# Fitting a minibinder to a Deinococcus membrane protein

A leucine in a loop just beyond a helix is the landmark of this site, touched by two helices of the starting 69-residue minibinder. The target is a membrane protein from Deinococcus, and the sequence may be one domain of it.

Target: MQETLTVVRLLHEGKSWETIQKAVMEDDLFEQSNRTTRKNSFREIRRRLKNIPEAWWAEMLDASLDNKKIMNYLIVLQDNRLIREFMLEVVREKMLTLQQGVTRQDVRGFMERKRLESEEVRGWTESTIVRTSRNLLMMAVSAGVLEKSGDEHRITPPYISENIRNLLLKHHMRPLLLAVLDRSEA

Starting binder: SQDEEIIRLLSYLYWFIRILRASDGISEEEKDKLIEEAEKAEAILVDRKNIEAFEAQFQAIIKRFNETS

Modelled complex:
């Protein structure tokens, strides 16, 4: 998240993508000693932010820490279908059946279903499935939509500020709002 | 604790009301009926602190929503 916020700040200041890339690669903006890591981190952040409306930058920088985490997760959900489907098919279904949390078995069942439905996932190695499963849970915990306590991942619907909700509605991102488990009144 | 469970269940109820209001596949009349039932379910948790009764009411609401959407 810190790397993403650093890039957002530079975009808000009017810096070009070329200037930001140079800062990442040449000035070690992310403080990452491995140059391949710098390159991969920057590529991922650029892909995620490229299609985000410019109005997001000011709101994201002004948001509370909790809402910064949610806005970062929303950017990830827009970019990544698998993570979006995890929220809609696993977490949402747990809420509809009043279950407290998500188990590792739930994530495994989800990944097995995706292996049958998707040619891309069907080709993944077992180590890729395991790593992806861990990342799904870790990102949801980092966003505050899950809370880890030992082996348990409790669902913790976040509070989304009115400004962020209005921003999503203005830019036709309503499906993301529904995916993030917003507990704010409509 | 019971208070933590009530808070969690209320958060799920408010999330569901948002889903319901955002739905395109259900008439405004049916939305209003389901929202009224959700408000009754809220009172079960807030006023009566009866988790079992809330769970029954919530599942009935979800069943109706699924049948009409």
């Amino acid at each position: 998240m810190q790397e993403t916020l650093t890039v957002v700040r530079l975009l808000h200041e009017g810096k070009s993508w070329e200037t930001i890339q140079k800062a990442v690669m040449e000035d070690d903006l992310f403080e990452q000693s491995n140059r391949t890591t710098r390159k991969n981190s920057f590529r991922e952040i650029r892909r995620r932010l490229k299609n985000i409306p410019e109005a997001w930058w000011a709101e994201m920088l002004d948001a509370s820490l909790d809402n910064k985490k949610i806005m970062n997760y929303l950017i990830v959900l827009q970019d990544n279908r698998l993570i979006r489907e995890f929220m809609l098919e696993v977490v949402r279904e747990k809420m509809l059946t009043l279950q407290q949390g998500v188990t590792r078995q739930d994530v495994r069942g989800f990944m097995e279903r995706k292996r049958l439905e998707s040619e891309e996932v069907r080709g993944w190695t077992e180590s890729t499935i395991v790593r992806t499963s861990r990342n799904l849970l870790m990102m949801a915990v980092s966003a505050g939509v899950l809370e880890k306590s030992g082996d348990e991942h409790r669902i913790t619907p976040p509070y989304i500020s009115e400004n962020i909700r209005n921003l999503l509605l203005k830019h036709h991102m309503r499906p993301l709002l529904l995916a993030v488990l917003d507990r704010s009144e409509a | 604790s019971q208070d933590e469970e009530i808070i969690r269940l209320l958060s799920y109820l408010y999330w569901f009301i948002r889903i319901l209001r955002a739905s395109d596949g259900i008439s405004e009349e049916e939305k209003d009926k389901l929202i009224e039932e959700a408000e009754k379910a809220e009172a079960i948790l807030v006023d009566r602190k009866n988790i079992e009764a809330f769970e029954a009411q919530f599942q009935a609401i979800i069943k109706r929503f699924n049948e009409t959407s």

All structures and binding effects here are computed estimates that experiments would need to confirm. Each trial mutates the current lead, the best binder so far. Residues numbered above 69 belong to the target, and the others named belong to the binder.

## Trial 1: Arg18Val

How does Arg18Val change affinity for the target?

Result: It is predicted to lower it sharply. On helix 1, Arg18 forms a salt bridge with target Asp182 and rests against Ser184. Valine is short and uncharged, and the variant cannot be placed reliably.

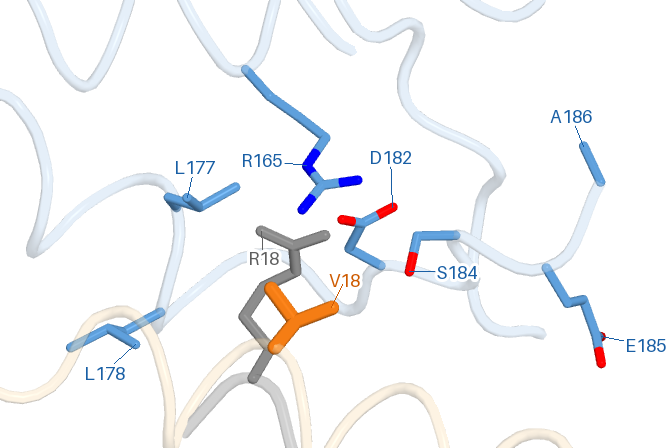
Arg18Val, with the old side chain gray, the new one orange and target residues, including Arg165, Asp182 and Ser184, blue. Throughout, dashed lines are the polar contacts of just the one model drawn; the discussion ignores those that don't recur across predictions.

## Trial 2: Arg8Thr/Arg18Ser

Can Arg8Thr/Arg18Ser be regarded as beneficial for binding?

Result: No, it is predicted to be highly detrimental. Besides replacing Arg18, it removes the helix 1 arginine that hydrogen-bonds to the target's Leu98 backbone. No dependable complex emerges, and the two effects cannot be separated.

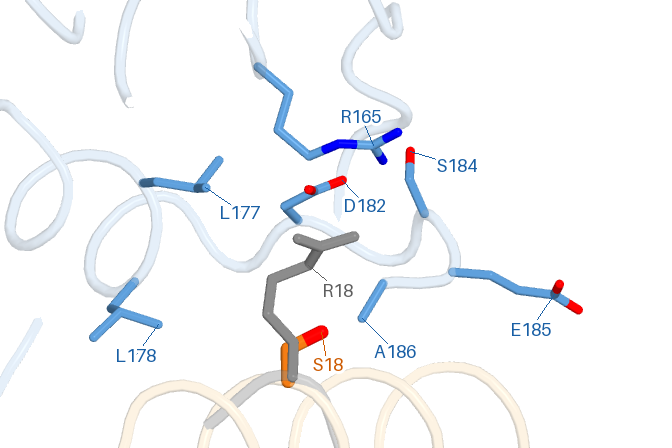
Arg18Ser, overlaid on the earlier pose, near target Arg165 and Asp182.

## Trial 3: Arg18Tyr

What does Arg18Tyr do to the strength of the complex?

Result: It greatly weakens the modelled complex, leaving its arrangement uncertain. Tyrosine offers bulk without charge, which suggests that the starting design leans on the Asp182 salt bridge.

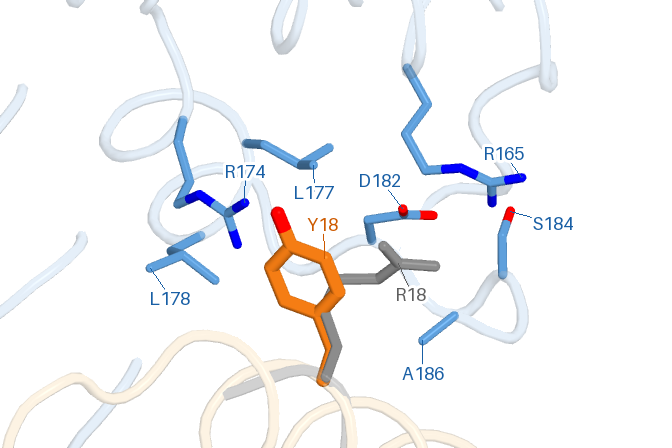
Arg18Tyr, overlaid on the earlier pose, near target Arg165 and Asp182.

## Trial 4: Tyr12Phe

Does the Tyr12Phe variant hold onto the target as well as before?

Result: No, its predicted hold is far poorer. Tyr12, on helix 1, nestles among target Met95, Leu98, Ile155 and Pro157 and hydrogen-bonds to the Gln99 and Gln100 backbone. Phenylalanine lacks only the hydroxyl yet yields no convincing placement, so that group probably anchors the ring.

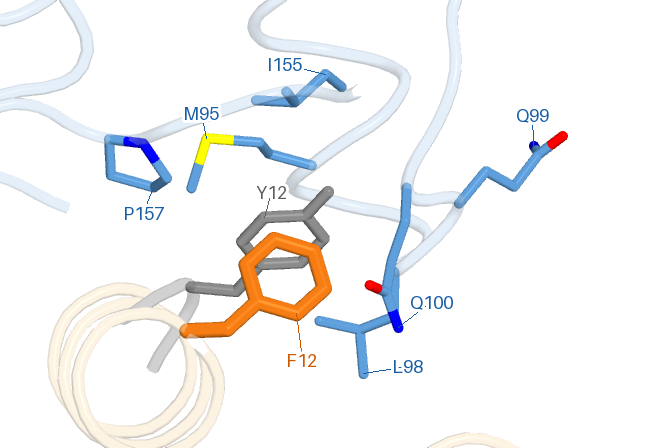
Tyr12Phe among target Met95, Gln99, Gln100 and Pro157.

## Trial 5: Arg21Glu/Glu55Tyr

Relative to the current lead, is Arg21Glu/Glu55Tyr a tighter or a looser binder?

Result: Much looser in the prediction, with no settled binding position. Arg21, on helix 1, has no steady target contact, while Glu55, on helix 3, touches Leu98. These contacts do not explain so large a loss.

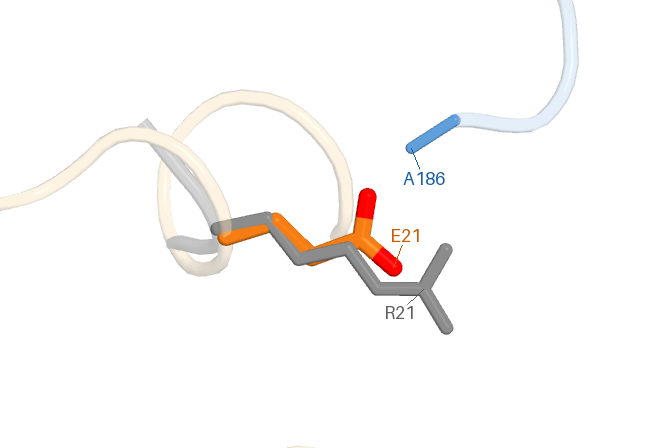
Arg21Glu, overlaid on the earlier pose, with target Ala186.

## Trial 6: Gln59Leu/Asn66Arg

Which better describes Gln59Leu/Asn66Arg: stronger than the current lead, or weaker?

Result: A much stronger predicted binder, which becomes the current lead. On helix 3, position 59 trades a hydrogen bond to the target's Leu96 backbone for packing against Thr97 and Leu98. Position 66, previously without a steady partner, gains a salt bridge to Glu93 and touches Leu96.

Added nonpolar contact and charge pairing apparently outweigh the contacts lost by binder Phe54 and Phe58, though neither mutation can be credited alone.

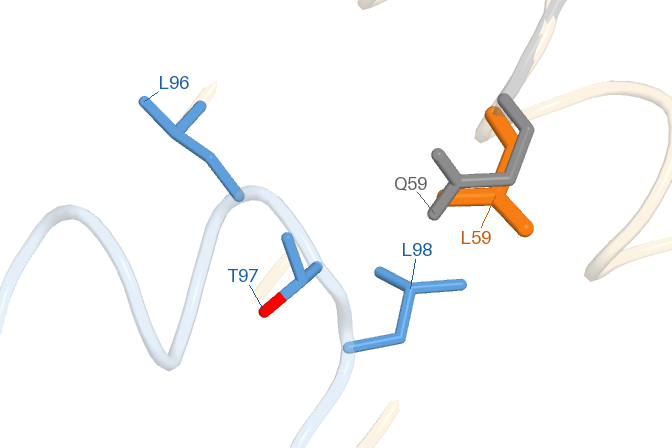
Gln59Leu beside target Leu96, Thr97 and Leu98.

## Trial 7: Ala22Leu

How does Ala22Leu change affinity?

Result: It raises predicted affinity and is carried forward. Like alanine, this helix 1 leucine touches target Arg174 and Leu178, but its backbone now also hydrogen-bonds to Arg174. The larger side chain plausibly covers this patch better.

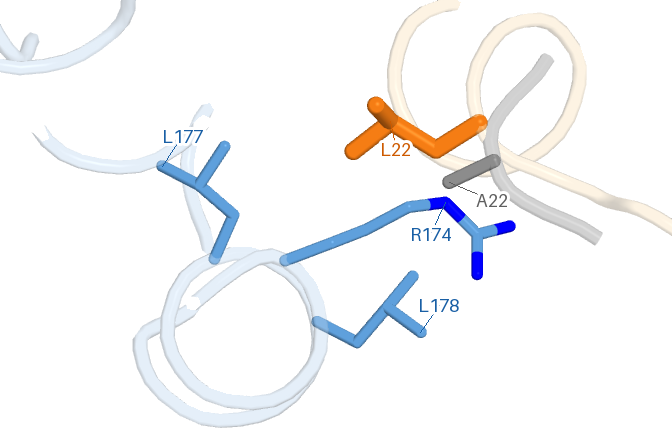
Ala22Leu beside target Arg174, Leu177 and Leu178.

## Trial 8: Arg8Trp

Is Arg8Trp beneficial for engaging the target?

Result: No, computed binding suffers badly. Tryptophan lies along target Arg154 through Pro157, abandoning the hydrogen bond to Leu98, and binder Tyr12 loses its bond to Gln100. The new packing seems a poor substitute for gripping that loop.

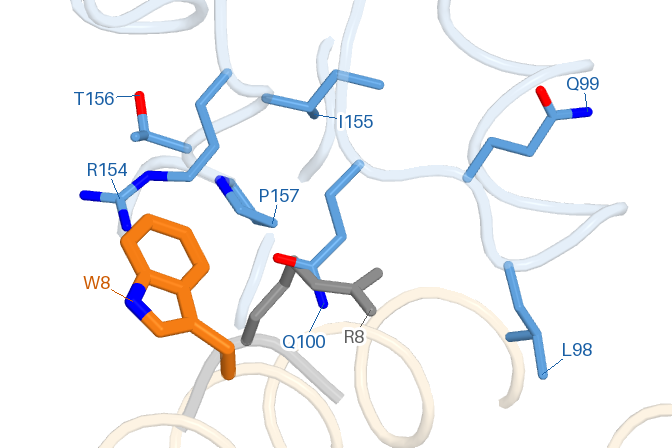
Arg8Trp with target Leu98, Gln100 and Arg154 through Pro157.

## Trial 9: Tyr14Arg/Leu59Val

What does Tyr14Arg/Leu59Val do to the complex?

Result: It is predicted to weaken it severely. On helix 1, Tyr14 touches target Ala186 and bonds to Ser184 through its backbone, whereas arginine finds no lasting partner. The shorter Val59 only grazes Leu98, and the binder shifts. Either mutation could be responsible.

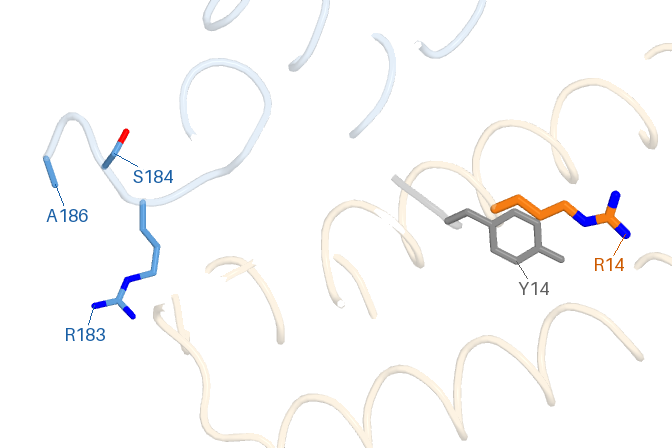
Tyr14Arg near target Arg183, Ser184 and Ala186.

## Trial 10: Glu55Tyr/Arg66Met

Does Glu55Tyr/Arg66Met hold on as well as the current lead?

Result: No, it is expected to hold far less well. Tyr55 keeps the contact with target Leu98, but Met66 forfeits the Glu93 salt bridge and scarcely reaches Leu96. The lost bridge is a plausible cause, although Glu55Tyr has now appeared in two unfavorable pairs.

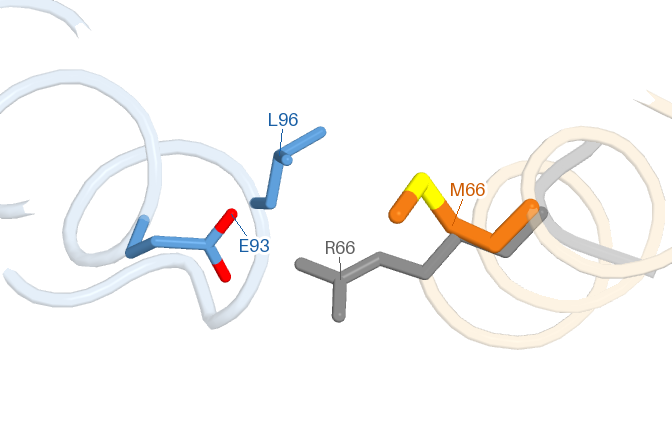
Arg66Met beside target Glu93 and Leu96.

## Trial 11: Arg18Ser

Is the Arg18Ser variant tighter or looser than the current lead?

Result: Neither; predicted affinity is about equal, and Arg18 stays. Serine replaces the salt bridge with a hydrogen bond to the target's Asp182 backbone and removes a positive charge near Arg165. Given the earlier losses at this position, the improved interface may now depend less on arginine.

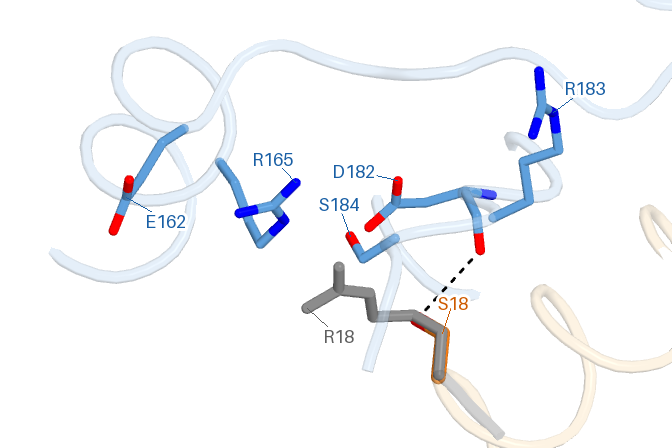
Arg18Ser near target Glu162, Arg165 and Asp182.

## Trial 12: Arg8Ile

Does Arg8Ile make a stronger binder or a weaker one?

Result: A far weaker one, by prediction. Isoleucine touches target Gln100 and Arg154, but its side chain cannot hydrogen-bond to Leu98. Binder Tyr12 again loses its Gln100 bond, hinting that Arg8 helps seat it.

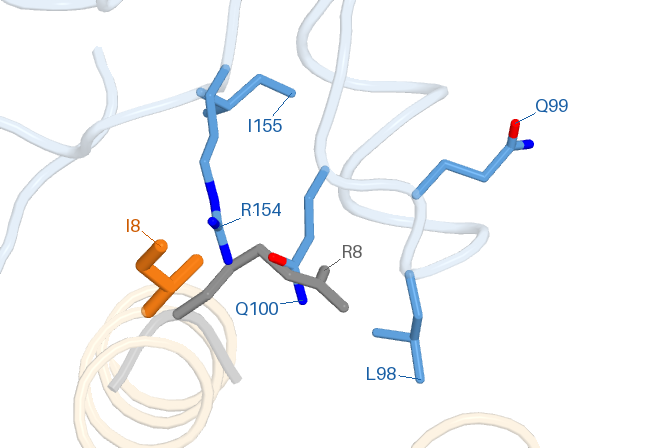
Arg8Ile near target Leu98, Gln100 and Arg154.

## Trial 13: Trp15Ala

How does Trp15Ala affect affinity?

Result: Computed affinity rises, making this the current lead. In helix 1, alanine gives up tryptophan's contacts with target Arg92, Leu96 and Leu181, keeps Met95 and Arg183, and adds Pro157.

Binder Arg18 gains a salt bridge to Glu162 and Phe58 regains Leu96, while some contacts disappear, including Arg8's bond to Leu98. Removing bulk may let the helices settle more favorably.

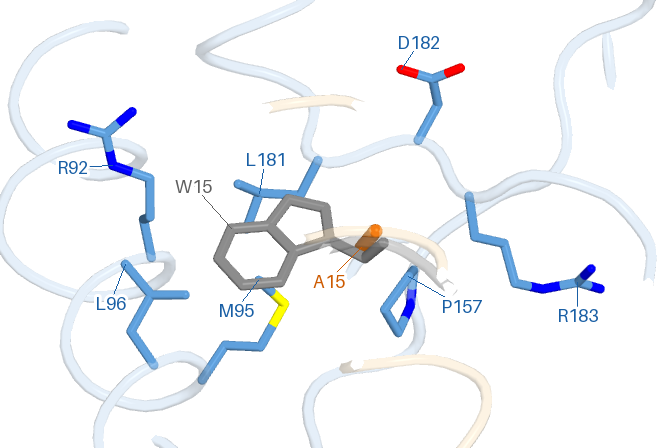
Trp15Ala among target Arg92, Met95, Pro157 and Arg183.

## Trial 14: Tyr14Arg

Can Tyr14Arg alone be considered beneficial?

Result: No, it is predicted to be inconsequential and is not kept. Arginine preserves the contact with target Ala186 and adds a hydrogen bond to its backbone. This points toward Leu59Val as the problem in trial 9, though the lead has since changed.

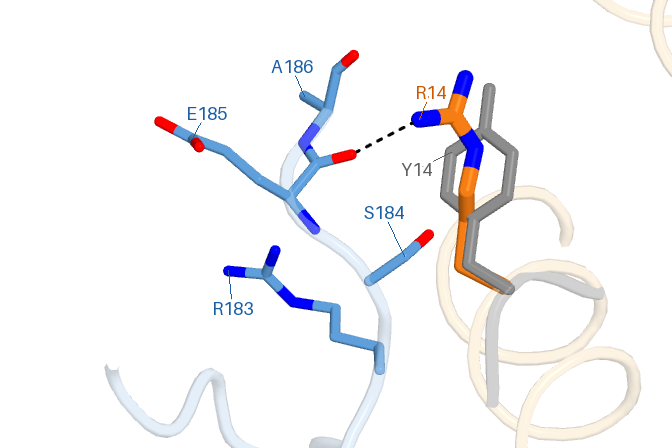
Tyr14Arg beside target Arg183 through Ala186.

## Trial 15: Ala15Ile

What does Ala15Ile do to the strength of the complex?

Result: It weakens the modelled complex. Isoleucine adds contact with target Leu181, but binder Ser11 and Tyr12 both lose Pro157, and Tyr12 also loses Ile155. The branched side chain may wedge its neighbors away.

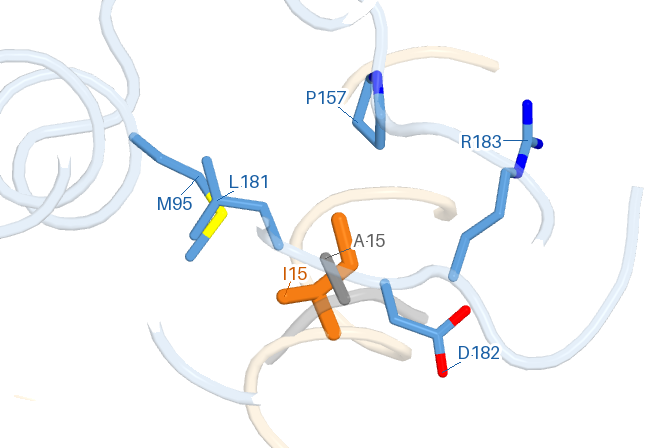
Ala15Ile among target Met95, Pro157 and Leu181.

## Trial 16: Phe58Tyr

Does the Phe58Tyr variant hold on as well as before?

Result: Yes, about as well in the prediction, and Phe58 stays. The helix 3 ring still lies against target Leu96 and Leu98. Its new hydroxyl bonds to the Met95 backbone, a gain perhaps offset by binder Phe16 losing Leu96.

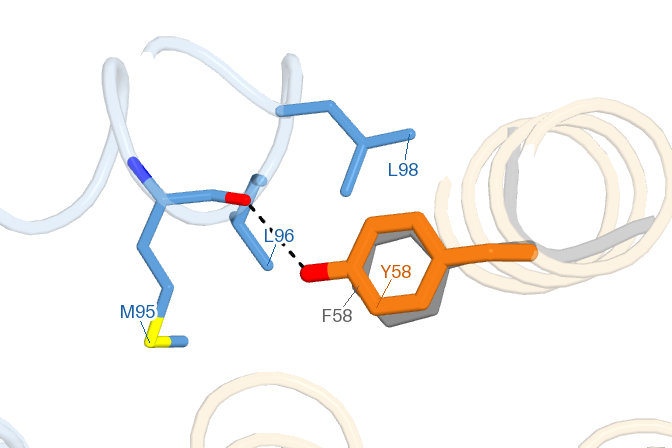
Phe58Tyr beside target Met95, Leu96 and Leu98.

## Trial 17: Phe58Ser

Is Phe58Ser a tighter or a looser binder than the current lead?

Result: Far looser, as computed, with no trustworthy docking arrangement. Small, polar serine is unlikely to cover target Leu96 and Leu98 as either ring does, and it may also loosen the binder's own packing.

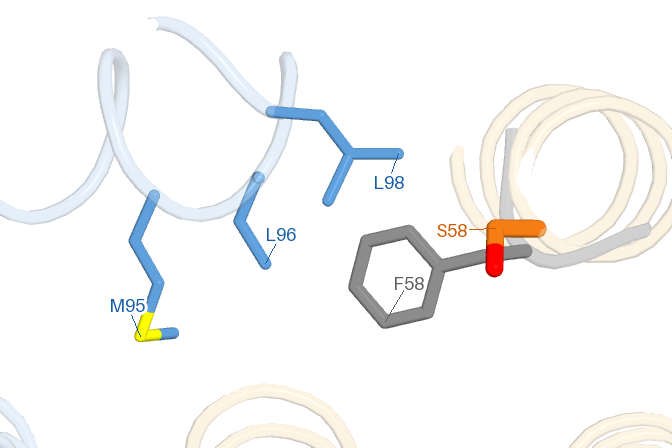
Phe58Ser, overlaid on the earlier pose, near target Leu96 and Leu98.

## Trial 18: Ser11Gln

Which describes Ser11Gln: a stronger binder or a weaker one?

Result: Neither; predicted binding is roughly equivalent, and Ser11 stays. On helix 1, glutamine keeps the contact with target Pro157 and extends to Arg183, but the extra reach brings no clear benefit.

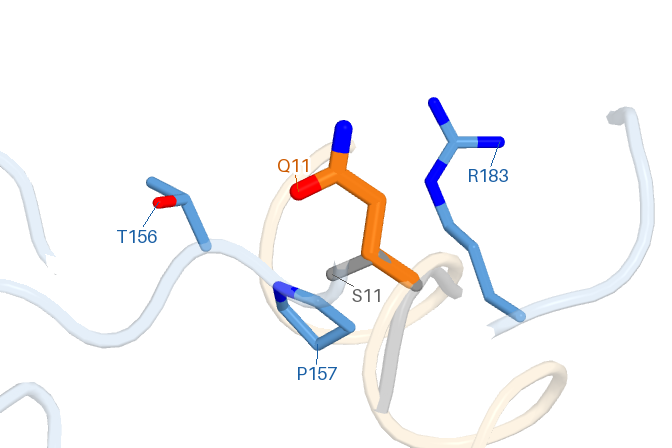
Ser11Gln near target Thr156, Pro157 and Arg183.

## The final design: Trp15Ala/Ala22Leu/Gln59Leu/Asn66Arg

The best design overall comes from trial 13. Its interface is confidently modelled, and it is predicted to bind far better than the start.

Final binder: SQDEEIIRLLSYLYAFIRILRLSDGISEEEKDKLIEEAEKAEAILVDRKNIEAFEAQFLAIIKRFRETS

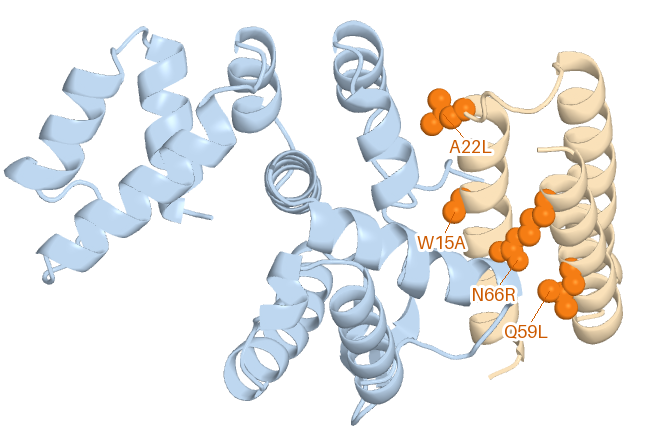
The final complex, with the target pale blue, the binder pale orange and side chains that differ from the start as orange spheres.

## What this target wants

On binder helix 3, the predictions favor nonpolar cover for target Leu96 through Leu98: an aromatic ring at 58, and leucine at 59 together with an arginine at 66 that pairs with Glu93.

On helix 1, they favor arginine at 8, tyrosine with its hydroxyl at 12, a small alanine at 15, and leucine at 22 against target Arg174 and Leu178. Arg18 pairs with Glu162 and Asp182, although serine serves about as well in one improved design. Positions 11 and 14 tolerate the single mutations tried.

The predictions argue against hydrophobic replacements at 8, phenylalanine at 12, bulk at 15 and a small polar residue at 58.